The binder covered a stretch of β-sheet and the adjoining loops on Cu-Zn superoxide dismutase from Psychrobacter. This surface offered hydrophobic patches, scattered charges and exposed backbone groups available for hydrogen bonding. A 67-residue minibinder met it with a helix, two strands and nearby loops.

Target: MKKLLTTSAILASALALSACQTTPTKGDLPAEVQPVLQAQMQTVDVSQAHLGKMYLRPIQGGVQVFGELTGLNPGSTYAIHIHENGTCANKGQDAGGHFNALNKPHGHPSSMESHAGDLPNITADANGVARMNFVRKDISVDPRVANTVHNRAFIIHAGADDYTSQPAGNSGDRMACGVIEAY

Starting binder: MKVTEEEWKEQIKEFVKQFDLPDAEEVIKKAKEEYEKAKEKGKKYFQVEVEDEGPGGLEFLFLIEEN

The predicted pose of the binder on its target:
Amino acid sequence: MKKLLTTSAILASALALSACQTTPTKGDLPAEVQPVLQAQMQTVDVSQAHLGKMYLRPIQGGVQVFGELTGLNPGSTYAIHIHENGTCANKGQDAGGHFNALNKPHGHPSSMESHAGDLPNITADANGVARMNFVRKDISVDPRVANTVHNRAFIIHAGADDYTSQPAGNSGDRMACGVIEAY
Amino acid sequence: MKVTEEEWKEQIKEFVKQFDLPDAEEVIKKAKEEYEKAKEKGKKYFQVEVEDEGPGGLEFLFLIEEN
């Protein structure tokens, strides 16, 4: 009867430590640069080919817009913008026009006369890979404010933005889309 | 998403041209300094701020590809 008392103390220690070993890494980015929002980019044609992801990360002074897209035509330049509505329905047409919280014309994204959703063109390298690195100071990731990009959409166009033509820089047909959602 | 030194230099050249900035080589020099600092500290990324007065600007975030 007295040999049963020493085994109970080991049980509690082993169970507590084994239960919490693994924390999955969310997303494919280093912990130091975790975004708040993301969009999975897919072509709008029947293939719905995955091109990669766009990310939005708040920083002091604005929101970083960055990402890497693959499967593009090497050497080609494409327009990319944030569009008003978070839907890719109807080959991306239901996304509407460029996000325009400040009621501005289309323009070069560094100009005071540009849509909040206006972004620089991307160019695919020899491997068909294009990258974005840009900051918009007039957008937010907070869904509670009017200039939020939450639940809006990225659209990639078949052509380049000329940065001057209204309303969309003469960018051609919508080619790819991704809804902006929580990371 | 990781970039080599050659790749982030080319990305800087492309974007600097789009913003009508005076010299891509000055931005690349600043980026090289930040890149070397990051490598010395063992960081997996670096950032380069390019001043811009407009509502958008060039502020690069690069993920470093180890050799």

All structures were modeled, and the effects on binding are estimates that no experiment has tested. Each variant was compared with the working design, the best sequence up to that point.

## Variant 1: Asp52Ser

The binder's loop residue Asp52 hydrogen-bonded through its backbone to target Lys137. Serine was predicted to be helpful and entered the working design. It kept that bond and added one from its side chain to the same lysine, which probably secured the loop.

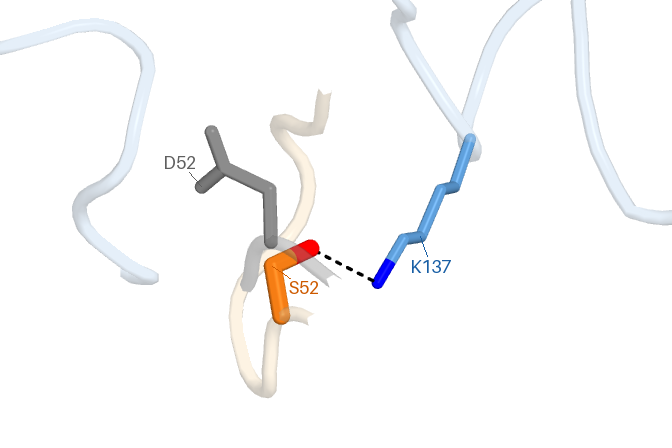
Asp52Ser beside target Lys137, with the old side chain gray, the new one orange and the target residue blue. These views use one predicted model apiece and draw its polar contacts as dashes; the text counts only contacts that most of the models share.

## Variant 2: Gln47Glu

On the binder's first strand, Gln47 only grazed target Val33 and Arg57. The mutation was predicted to be harmless but no improvement, so glutamine stayed. Glutamate formed a salt bridge with Arg57 while binder Glu59 lost its own, suggesting an even trade.

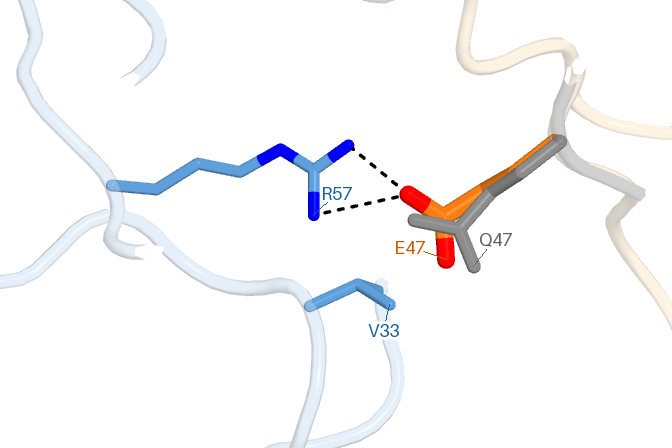
Gln47Glu with target Val33 and Arg57.

## Variant 3: Phe19Met

Phe19, in the binder's helix, rested against target Pro120 and Phe134. Methionine was predicted to stabilize the complex and was carried forward. It retained both contacts and gained a backbone hydrogen bond to target His108. Its flexibility may have let the helix settle differently, since binder Glu14 and Phe15 also gained contacts with target Arg131.

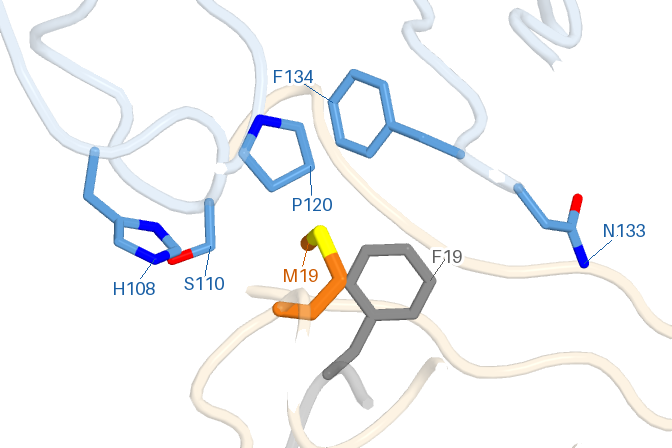
Phe19Met among target His108, Pro120 and Phe134.

## Variant 4: Gln47Glu

With Met19 in place, binder Gln47 lay at the edge of target Pro30. Glutamate was now predicted to be harmful. The salt bridge to target Arg57 formed again, but the binder shifted, and Met19 lost target His108 and Pro120. In both backgrounds, the bridge apparently came at the expense of other contacts.

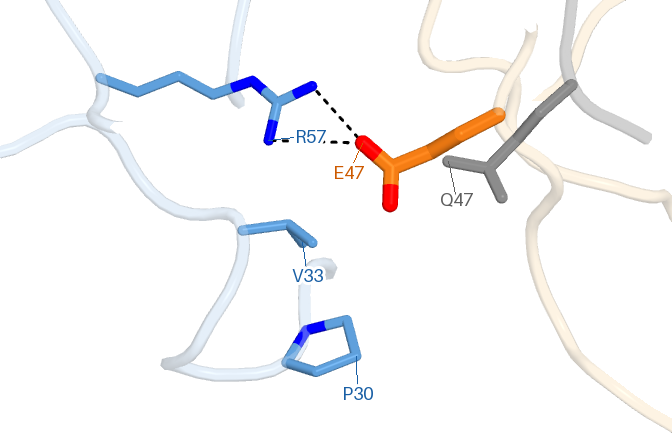
Gln47Glu with target Pro30, Val33 and Arg57.

## Variant 5: Pro55Asp

The binder's loop residue Pro55 lay against target Arg136 and Asp138 and shared a backbone hydrogen bond with Lys137. Aspartate was predicted to destabilize the complex greatly. It kept that bond and formed a salt bridge with target Lys104, but sat close to Asp138. Charge repulsion and loss of the rigid ring probably outweighed the gain.

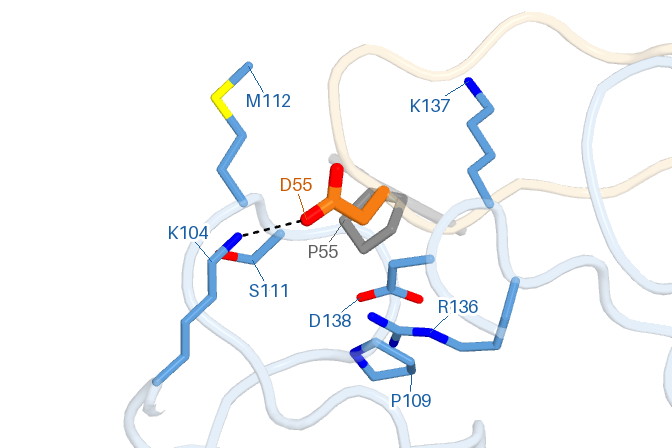
Pro55Asp near target Lys104, Arg136, Lys137 and Asp138.

## Variant 6: Val3Lys

Near the binder's N-terminus, Val3 touched target Ser18. A lysine here was predicted to be harmful. It found no lasting partner, and the binder shifted, so a compact nonpolar side chain may have fitted better than a long charged one.

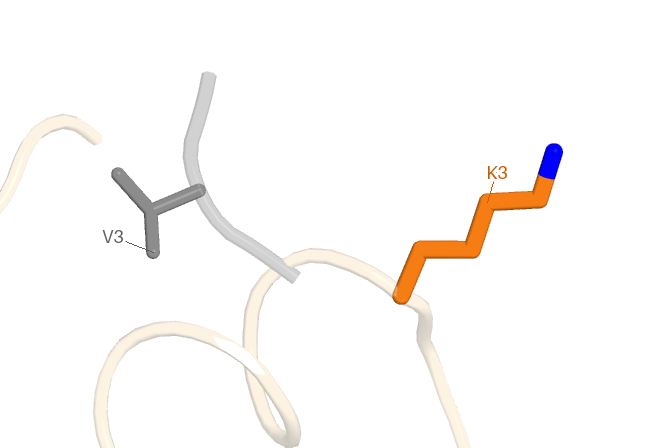
Val3Lys, with no target residue close enough to draw.

## Variant 7: Glu59Asp

From the binder's second strand, Glu59 leaned on target Ile59 and hydrogen-bonded through its backbone to Asn133. Shortening it was predicted to be very harmful. Aspartate kept both contacts and added bonds to target Arg57 and Gln64, so local contacts did not explain the result. The cost may have lain in the binder's helix, which lost hydrogen bonds as the pose changed.

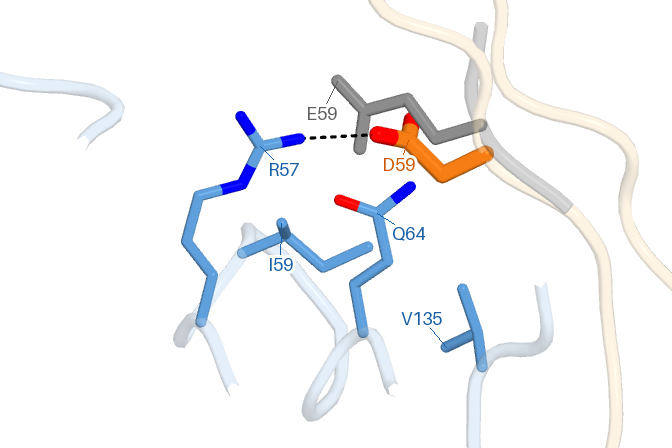
Glu59Asp with target Arg57, Ile59, Gln64 and Val135.

## Variant 8: Gly54Asn

Binder Gly54 made a backbone-to-backbone hydrogen bond with target Ser110. Asparagine was predicted to destabilize the complex severely. The variant could not be placed reliably, leaving its contacts unknown. Glycine adopts backbone angles that other residues resist, and this loop may have needed that freedom.

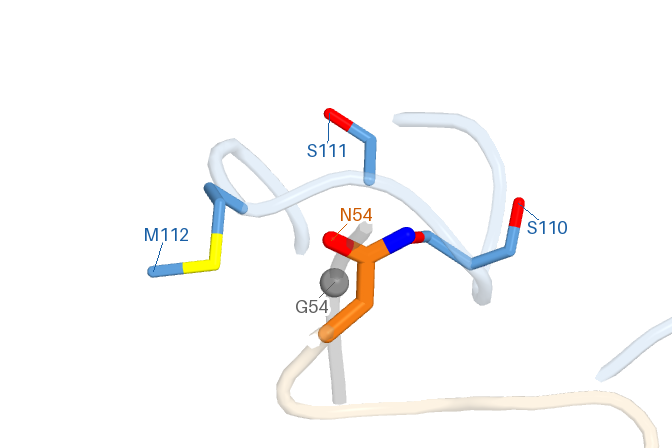
Gly54Asn beside target Ser110, Ser111 and Met112.

## Variant 9: Phe15Thr

The ring of Phe15, on the binder's helix, touched target Gln21, Thr22, Arg131, Met132 and Asn133. Replacing it with threonine was predicted to be very harmful. In the altered pose, threonine merely brushed target Cys20. It was probably too short to reach the target strand, and β-branched residues also tend to suit helices poorly.

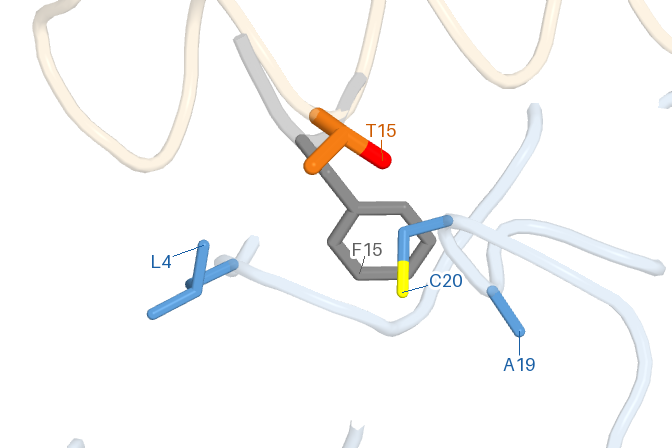
Phe15Thr with target Leu4, Ala19 and Cys20.

## Variant 10: Leu58His

Leu58, on the binder's second strand, made only light contact with target Asn133, Phe134 and Val135. Histidine was predicted to destabilize the complex strongly, and no trustworthy pose emerged. A polar ring may have fitted badly beside these largely nonpolar neighbors.

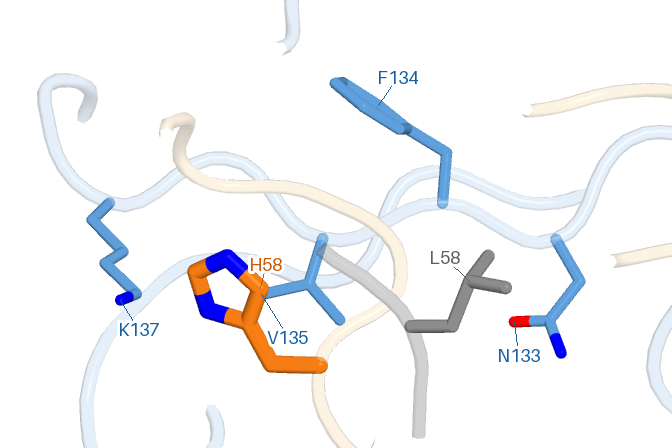
Leu58His laid onto the earlier pose, with target Asn133, Phe134, Val135 and Lys137.

## Variant 11: Leu58Pro

The same leucine, skimming target Asn133 through Val135, was changed to proline. This was predicted to be highly harmful, again without a dependable pose. Proline lacks a backbone NH and may have distorted the strand. Together, the two substitutions suggested that leucine mattered more than its light contacts implied.

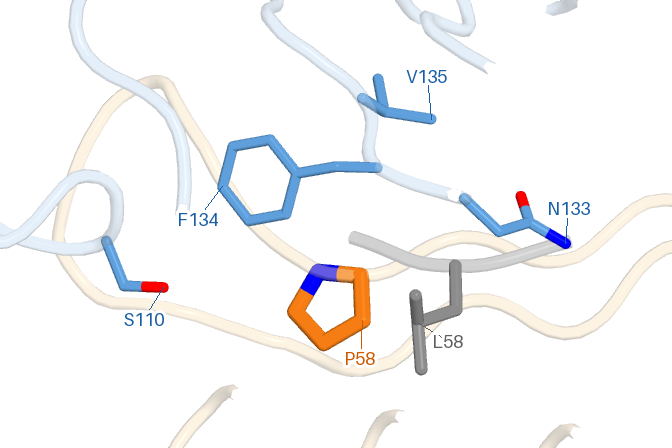
Leu58Pro near target Ser110, Asn133, Phe134 and Val135.

## Variant 12: Glu51Phe

In the binder's loop, Glu51 formed a salt bridge with target Lys137. Phenylalanine was predicted to destabilize the complex. Its ring settled against target Ile59, Val135 and Lys137, but the loop lost its hold on target Ser110. The added packing apparently could not repay the lost polar interactions.

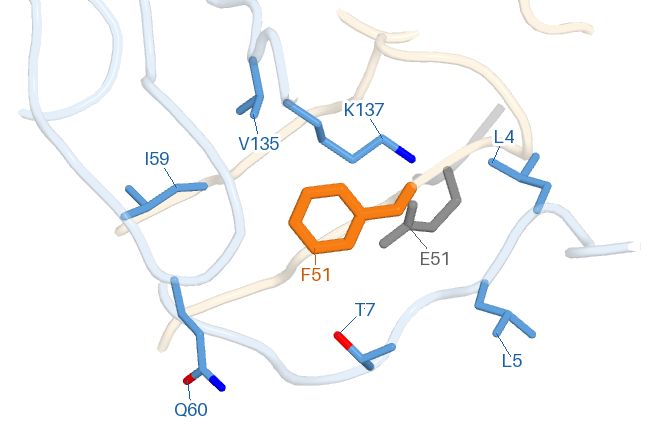
Glu51Phe with target Ile59, Val135 and Lys137.

## Variant 13: Phe15Glu

Binder Phe15, still resting on target Gln21, Thr22 and Arg131 through Asn133, was changed to glutamate. The mutation was predicted to be helpful and joined the working design. Glutamate lay along target Met132 and Asn133 and hydrogen-bonded to both the backbone and side chain of Asn133. The binder shifted, bringing its Met1 onto the target sheet. Unlike threonine, glutamate seemingly had the reach to replace aromatic packing with hydrogen bonds.

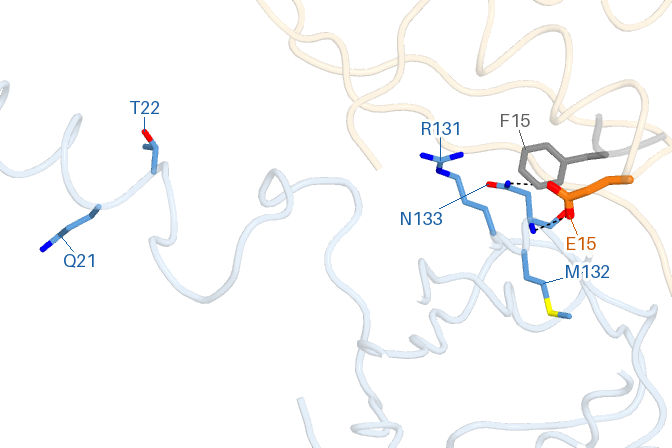
Phe15Glu beside target Arg131, Met132 and Asn133.

## Variant 14: Met1Asp

Binder Met1 lay across target Phe66, Gly67 and Glu68. Aspartate was predicted to be very harmful. It left that patch and ended up near target Asp28, while binder Leu61 also lost Phe66. Lost hydrophobic packing and repulsion between like charges were plausible causes.

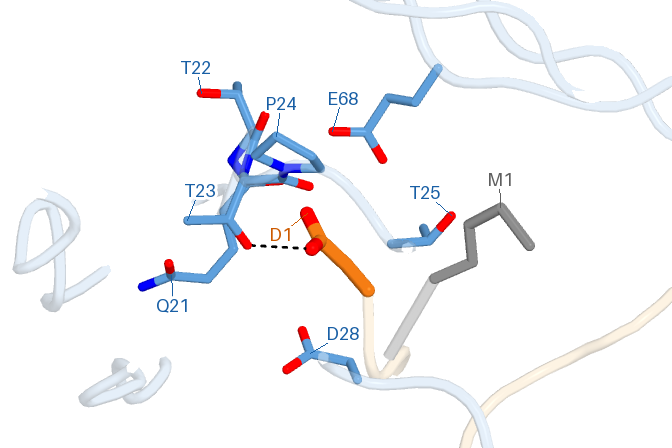
Met1Asp with target Asp28, Glu68 and Gln21 through Thr25.

## Variant 15: Pro55Ser

Binder Pro55 now nestled among target Ser110, Ser111, Met112 and Arg136, its backbone bonded to Lys137. The change to serine was predicted to destabilize the complex greatly. Serine kept that bond and added hydrogen bonds to Ser110 and Ser111, but lost the packing. As with aspartate, polar contacts seemed a poor substitute for proline's shape and rigidity.

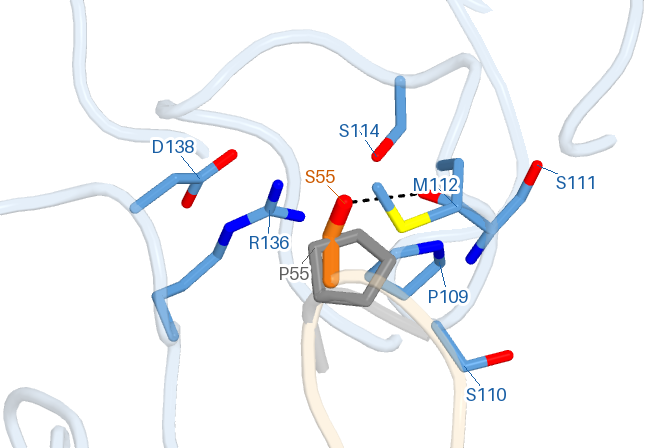
Pro55Ser among target Ser110, Ser111, Met112 and Arg136.

## The final design and the target's preferences

The best design combined Phe15Glu + Phe19Met + Asp52Ser and was predicted to form a far more stable complex than the starting binder.

Final binder: MKVTEEEWKEQIKEEVKQMDLPDAEEVIKKAKEEYEKAKEKGKKYFQVEVESEGPGGLEFLFLIEEN

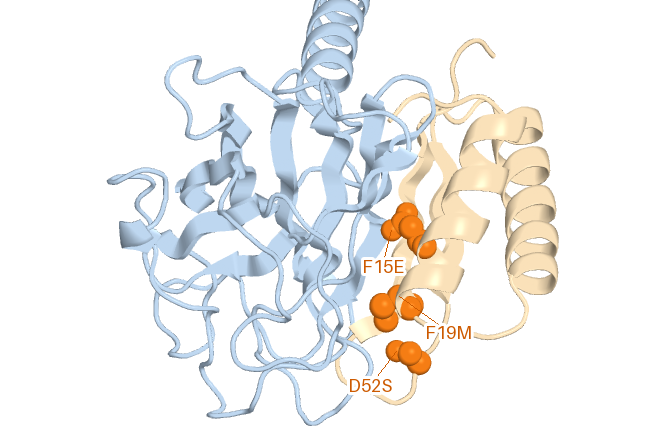
The final complex, with the target pale blue, the binder pale orange and its Glu15, Met19 and Ser52 side chains as orange spheres.

The predictions favored a binder whose Gly57 and Glu59 paired backbone to backbone with target Val135 and Asn133. On the binder's helix, they preferred a long hydrogen-bonding side chain at position 15 for target Asn133, and a flexible hydrophobic one at 19 for target Pro120 and Phe134. The loop fared best with glutamate at 51, a small hydroxyl at 52 facing target Lys137, glycine at 54 and proline at 55. Nonpolar Met1 and Leu61 covered target Phe66, and binder Val3 and Leu58 were worth keeping.

The models argued against aspartate at binder positions 1 and 55, where it approached target acids, and against lysine at 3, threonine at 15 or a shorter acid at 59. New salt bridges to target Arg57 brought no predicted benefit, so any added contact is best weighed against what the rest of the interface gives up.